# Mutating a minibinder against Immunity protein 50

The starting design is a 63-residue minibinder with no reliably predicted position on its target, Immunity protein 50 from Pseudomonas. All structures and effects on binding described here are computed, not measured, and reflect how a structure prediction model judges the interface.

Target sequence: MRLNSILECEGTIVEIDEYVPLIVRFESSRDSLPLYWRAGNGKTSLLEIGLNRYTGQIINVTVVAAGSVKMEGWKARVDGFILDVGIPAFKLERWGAGGSYSDNYIDDFSLEFELVVGVDEACILLGKRQDIDRVVENGCVSFGFSSSGELLSIRISCLRPNEVALLESHFCH

Starting design: METLYAKDRNGNVIARVDVFRQESKGLYLIFIFDKYGNLYYIPVEVSEEEAKELAKAIVEALE

Predicted starting complex, target first:
Amino acid sequence: MRLNSILECEGTIVEIDEYVPLIVRFESSRDSLPLYWRAGNGKTSLLEIGLNRYTGQIINVTVVAAGSVKMEGWKARVDGFILDVGIPAFKLERWGAGGSYSDNYIDDFSLEFELVVGVDEACILLGKRQDIDRVVENGCVSFGFSSSGELLSIRISCLRPNEVALLESHFCH
Amino acid sequence: METLYAKDRNGNVIARVDVFRQESKGLYLIFIFDKYGNLYYIPVEVSEEEAKELAKAIVEALE
């Protein structure tokens, strides 16, 4: 997942329930079938990101299951990153340009992620925290990128205590 | 995980249906992603074979 551009902020809806650990949705027009990227192992861990097929703007993030979970929280941020305000749009070159409907989905099931749950936040880590060079912030949701523009993290802040407790209940060990 | 596609008469994908085993709860989640990007899910306490049969029935109903 590579950053292409930064667009104007969108409203955000965070959903945590009994069955699905974490859904983040951005309030954008949905007049077409999204493009999807999936990570984890596709069995015991699954992360899905939906994109607008024309702009590449992120439209949702779904954590279906996480195999690597850390309950210590995000302790400190590394200084020296670039901070931008907006919502990321991703490069679409990996998805097929033609009319093939199987081209709407990319499974990157060799790319594991870690879910880090803190006092009032959750972070999806796709890479090393130390490699984050740029952060794109859309309200309570921020996206960490490497110097090459690779997505390394998705952080949801401002979680209420009941939301954290419900999220933790999915990983009760 | 099993993935099924619902298609219209012209072969356009109009929905995706995924069957995912949620080990922590001992059940299956059936995810439905419609053509507008909306996500629906159904937790079911059934066998893998029954969950796959339900997913196929959902695809047929959407087509």

Each variant is made from the best design so far, called the parent, and compared with it. Mutations are always in the binder.

1. F33→R + N38→D places opposite charges on binder strands 3 and 4, where the old residues have no assignable contacts. Predicted binding under this pair is improved, and the variant becomes the parent. R33 lies against target Y36, forms a salt bridge with target E48 and hydrogen-bonds to target T62, while D38 pairs with target R30. Matching charges probably help settle the binder in one orientation, though neither mutation is tested alone.

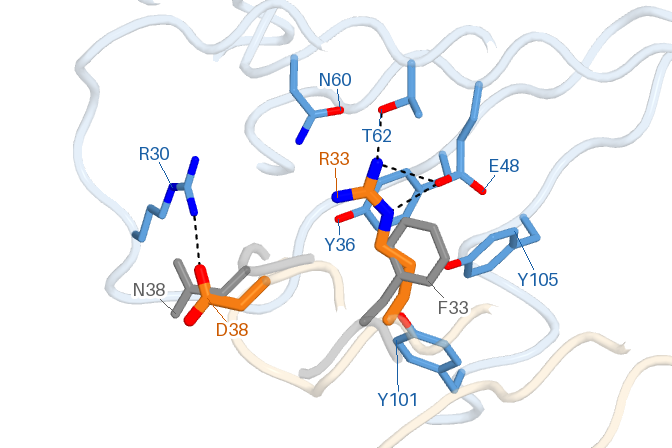
F33→R + N38→D, with old side chains in gray, new ones in orange, and target residues including R30, Y36, E48 and T62 in blue. Throughout, dashed lines are the polar contacts of just the one model drawn; the description keeps to bonds found in a majority of the models.

2. F31→M replaces a strand 3 ring that rests on target E48, T62 and V64. The mutation is expected to strengthen the complex and is carried forward. M31 keeps only target V64, and binder K35 gains a backbone-to-backbone hydrogen bond with target L33. A flexible side chain may fit better than a rigid ring beside the target's charged E48.

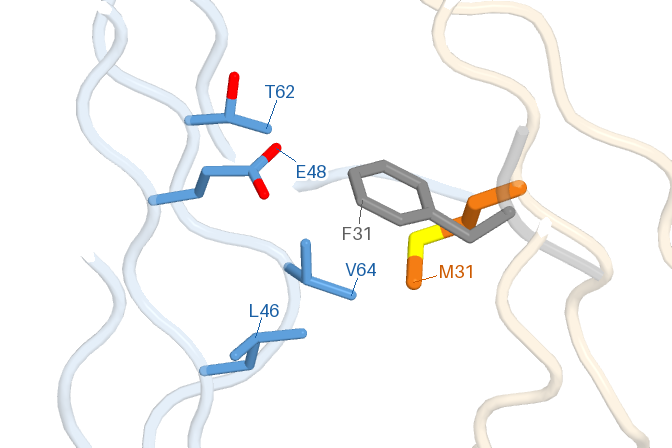
F31→M with target L46, E48, T62 and V64.

3. Y36→F removes the hydroxyl from a binder loop residue that leans on target R30. With this mutation, modelled binding holds about steady, and the parent stays. F36 makes the same contact, suggesting that the hydroxyl adds little.

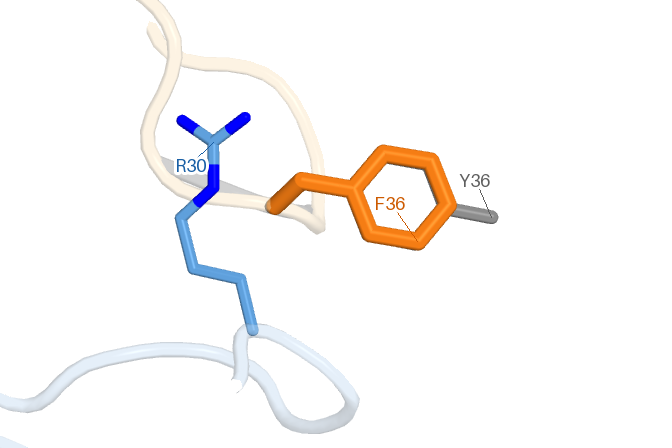
Binder Y36→F beside target R30.

4. F20→I changes a strand 2 residue nestled against target G42, K43, L46, V64 and A65. In the model, it appears to impair binding, and it is dropped. I20 reaches only target L46 and V64, and binder K35 loses its backbone bond. The smaller, branched side chain probably covers this patch less fully than the ring.

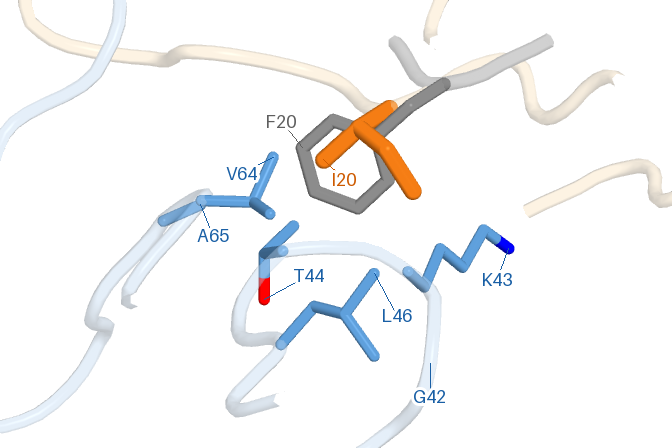
F20→I with target G42, K43, L46, V64 and A65.

5. F20→L + K25→E + L39→M alters the same ring and two peripheral residues. Loop residue K25 grazes target E18, Y19 and H170, while L39 on strand 4 grazes target I23 and T62. If these mutations are made, the binder is predicted to bind far worse, so the parent stays. No reliable placement emerges. Losing the ring or bringing an acid near target E18 could each contribute.

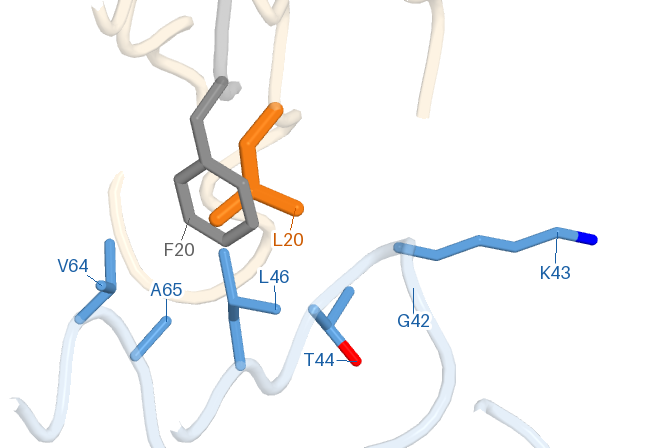
F20→L with target G42, K43, L46, V64 and A65.

6. Y5→Q + R16→Y + L39→V spans strands 1, 2 and 4. Y5 rests on target Y101 and Y105, and L39 makes only glancing contact. R16 touches target Y105 and pairs with target E48, close to the like-charged target R38. Swapping these in is predicted to leave an about equally good binder, and none is kept. Q5 only skims the surface, but Y16 lies against target L33, Y101, N104 and Y105 and hydrogen-bonds to that asparagine. The backbone of V39 bonds to target R25. Gains and losses may cancel.

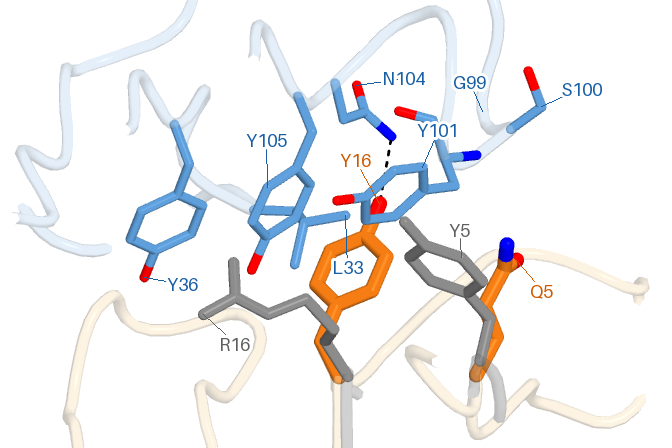
Y5→Q + R16→Y with target L33, Y36, Y101, N104 and Y105.

7. K25→R + P43→S changes the loop lysine near target E18 and a strand 4 proline that sits on target Y19. Computed binding under this pair is severely impaired, and the variant is discarded. The binder has no dependable position, so contacts cannot explain the result. Losing proline's rigidity and nonpolar surface is one possible cause.

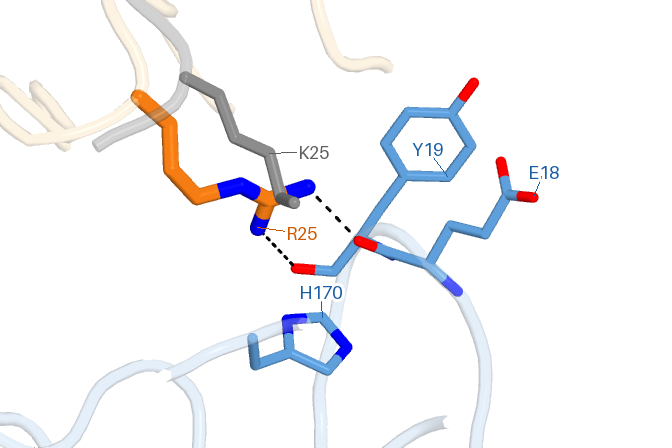
K25→R with target E18, Y19 and H170.

8. F20→T + R33→F removes the ring over target L46 and V64, along with the arginine engaging target Y36, E48 and T62. The pair is expected to weaken the complex greatly and is not kept. As with the starting design, which also has F33, the binder cannot be placed with confidence. Lost packing and a lost salt bridge may both matter.

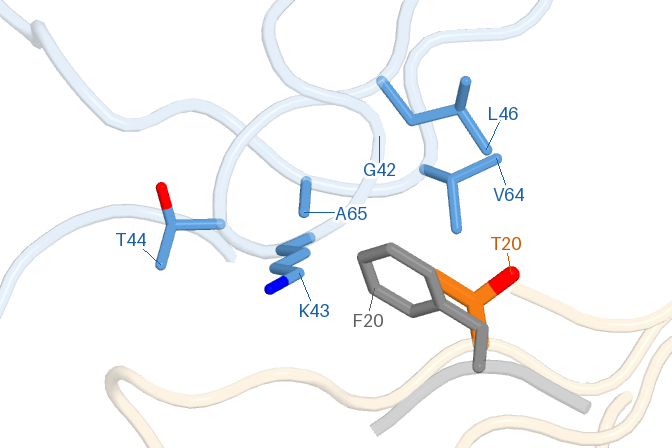
F20→T with target K43, L46, V64 and A65.

9. R16→Y + F20→R + R21→Q lies entirely on strand 2. R16 pairs with target E48, F20 covers the patch around target V64, and R21 brushes target K43. With these mutations, predicted binding weakens, and the parent stays. Y16 again bonds to target N104, and Q21 has no lasting contact. R20 lies along target L46 and V64 and bonds to the backbone of target G42 and K43. These bonds apparently fail to offset the losses, which include the salt bridge from binder D18 to target R38.

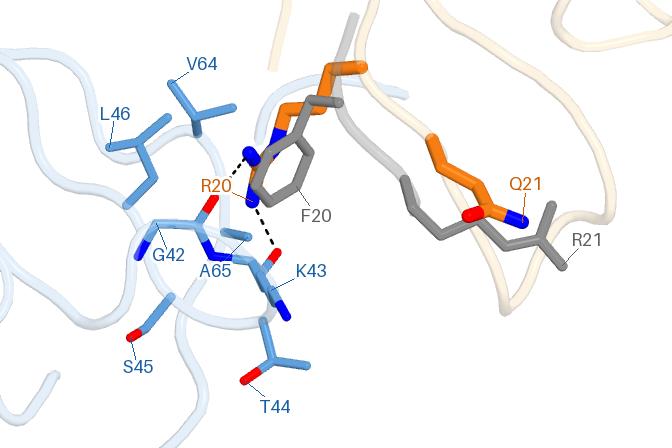
F20→R + R21→Q with target G42, K43, L46 and V64.

10. V13→I + P43→T changes a loop valine touching target L33 and Y101, and the proline on target Y19. As modelled, the pair appears to impair binding sharply and is dropped. I13 keeps only target L33, T43 still meets target Y19, and the whole binder shifts. Both variants lacking P43 fare badly, which suggests a structural role for the proline, although neither isolates it.

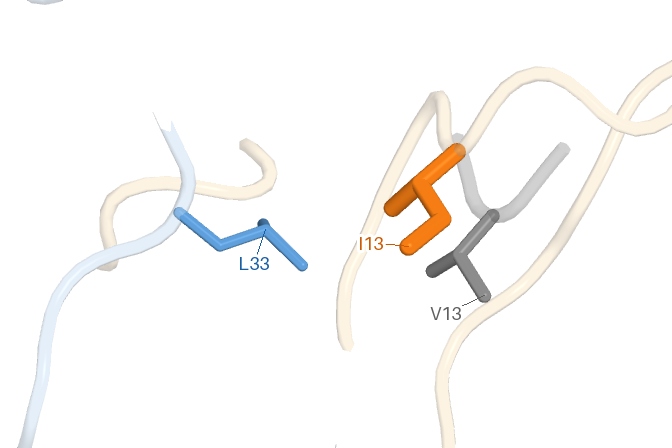
V13→I beside target L33, with the parent laid onto the variant's pose.

11. Y5→Q + Q22→L + Y41→K involves strands 1, 2 and 4. Y5 rests on target Y101 and Y105, and Q22 bonds to the backbone of target Y19. Y41 lies across target D17, Y19 and V20, hydrogen-bonding to the aspartate. If these mutations are made, the binder is predicted to bind far better, and this variant becomes the parent. Q5 touches target Y105 and bonds to target N104 and the backbone of target S102. L22 covers target Y19, while K41 touches target V20 and forms a salt bridge with target D17. Binder T3 also gains contact with target R38 and Y105. Better matching of charge and nonpolar surface is a likely reason, but the credit cannot be divided.

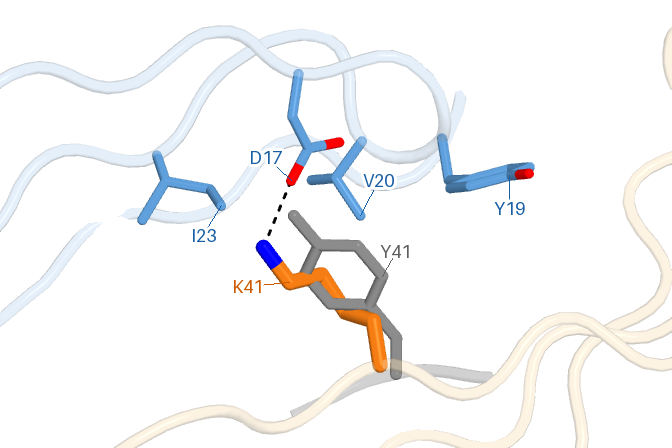
Y41→K with target D17, Y19, V20 and I23.

12. T3→E + R21→N + K25→M replaces the strand 1 threonine that bonds to target R38 and touches target Y105. R21 brushes target K43, and K25 now bonds to the backbone of target E18. Swapping these in is expected to leave a much weaker binder, so the parent stays. E3 pairs with target R38 but sits near target D107, N21 remains peripheral, and M25 meets target Y19. Repulsion between the acids, or the packing lost at binder M1 and Q5, may outweigh the new salt bridge.

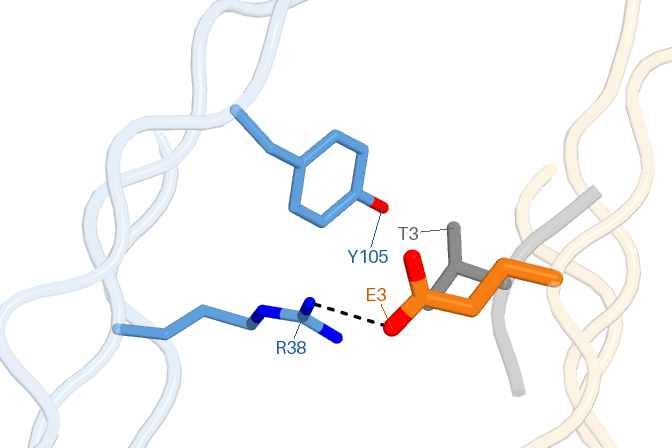
T3→E with target R38 and Y105.

13. K35→Y + D38→E changes the loop residue whose backbone bonds to target L33, and the acid paired with target R30. Predicted binding under this pair is essentially preserved, and the parent stays. Y35 keeps the backbone bond and adds packing against target S32 and L33, while E38 finds no stable partner. Either the packing compensates, or the salt bridge contributes little in this parent.

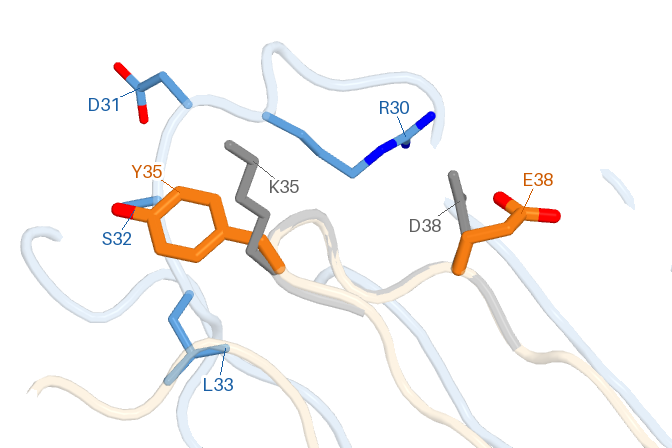
K35→Y + D38→E with target R30, D31, S32 and L33.

14. K41→S shortens the side chain that pairs with target D17 and touches target V20. This mutation is expected to weaken the complex greatly and is discarded. S41 makes no lasting contact, and the binder shifts, with Q5 and R16 losing their packing against target Y105. Serine probably lacks the reach to hold this edge of the interface.

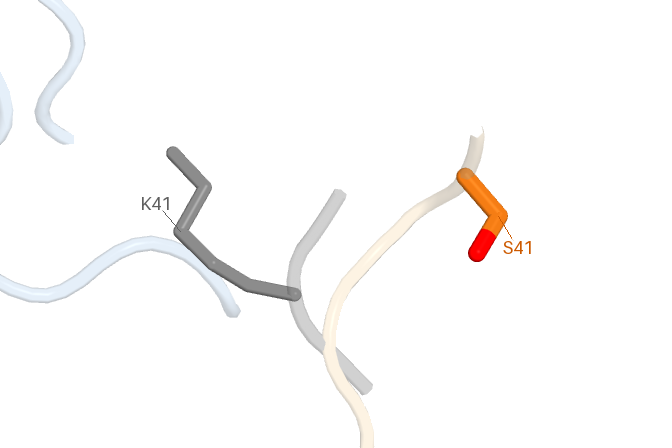
K41→S, with the parent laid onto the variant's pose and no target residue close enough to draw.

15. K35→R + G37→T alters the loop residue bonded to target L33 and a strand 4 glycine that skims target P34, Y36 and N60. With this pair, computed binding weakens drastically, and the parent stays. There is no trustworthy placement to inspect. Since position 35 accepts tyrosine in variant 13, suspicion falls on T37, which may crowd the target or strain the binder's backbone.

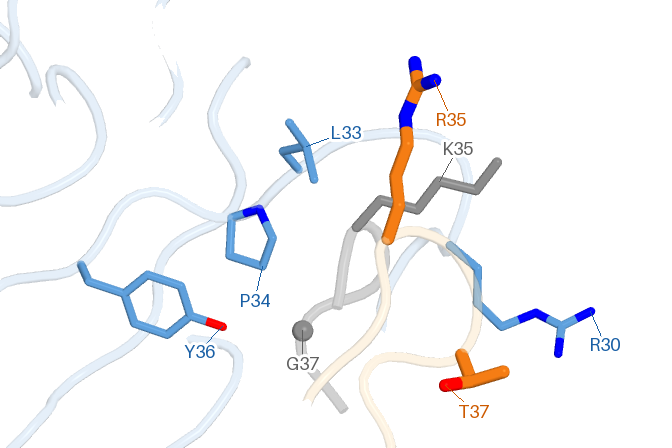
K35→R + G37→T with target R30, L33, P34 and Y36.

16. T3→I + K41→H replaces the hydrogen-bond partner of target R38 and the salt-bridge partner of target D17. In the model, the pair appears to impair binding severely and is dropped. I3 rests on target Y101 and Y105, while H41 hydrogen-bonds to target D17 and touches target Y19 and V20. Binder M1 and Q5 lose packing. Giving up the hydroxyl, the full positive charge, or both is the likely cost.

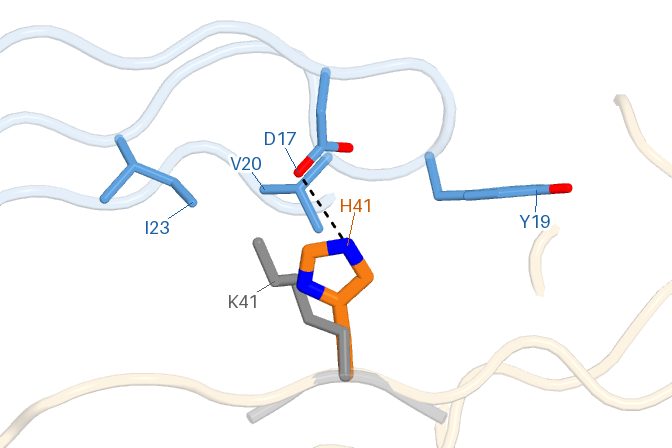
K41→H with target D17, Y19, V20 and I23.

17. V13→L enlarges the loop residue resting on target L33. If this mutation is made, the binder is predicted to bind about equally well, so the parent stays. L13 touches target L33 and N104, but binder Q5 loses its packing and binder K35 its backbone bond. The site seems to tolerate a larger nonpolar residue without net benefit.

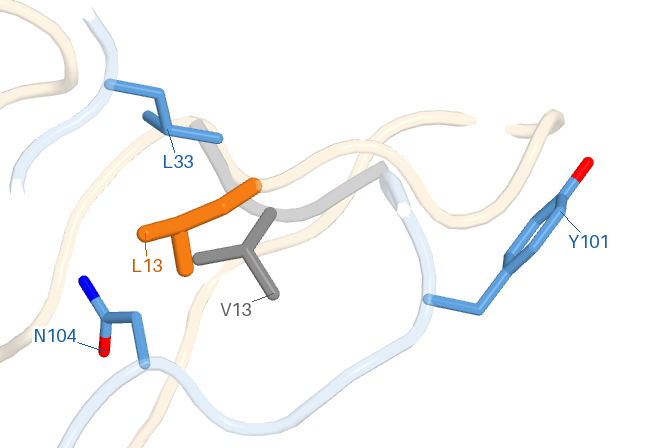
V13→L with target L33, Y101 and N104.

18. F20→N + K35→A replaces the ring on target K43, L46, V64 and A65, and trims the loop residue bonded to target L33. Swapping these in is predicted to leave a far weaker binder, and neither is kept. N20 retains only target V64, A35 merely grazes target L33 and P34, and the binder shifts. A small polar residue probably suits position 20 poorly, though A35 may contribute.

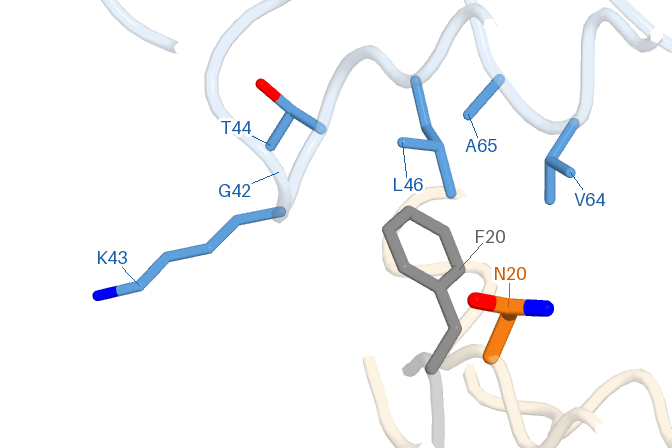
F20→N with target K43, L46, V64 and A65.

The best design overall is variant 11, which carries Y5→Q + Q22→L + F31→M + F33→R + N38→D + Y41→K. Its interface is modelled with confidence, and it is predicted to bind far better than the starting design.

Final design: METLQAKDRNGNVIARVDVFRLESKGLYLIMIRDKYGDLYKIPVEVSEEEAKELAKAIVEALE

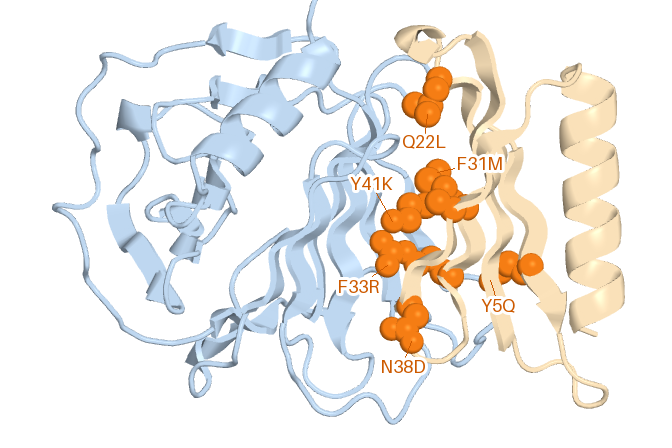
The whole final complex, with the target in pale blue, the binder in pale orange and side chains that differ from the start as orange spheres.

The predictions favor a binder whose strands cover the target's nonpolar patches and complement the charges around them. Over target L46 and V64, they favor an aromatic ring at position 20, with flexible methionine nearby at 31. Long, positively charged side chains suit position 33, facing target E48, and position 41, facing target D17. Nonpolar L22 and P43 suit target Y19, while neutral, polar T3 and Q5 supply hydrogen bonds around target Y105. Single mutations support the choices at 20, 31 and 41, whereas the others rest on combined changes.

Binder positions 13, 35, 36 and 38 each accept at least one substitution with little predicted effect. The predictions argue against replacing F20 or shortening K41 and, less directly, against reverting R33, replacing T3 or P43, or enlarging G37. They also warn against adding a contact at the expense of existing ones, since a variant can gain a salt bridge and still have much weaker predicted binding.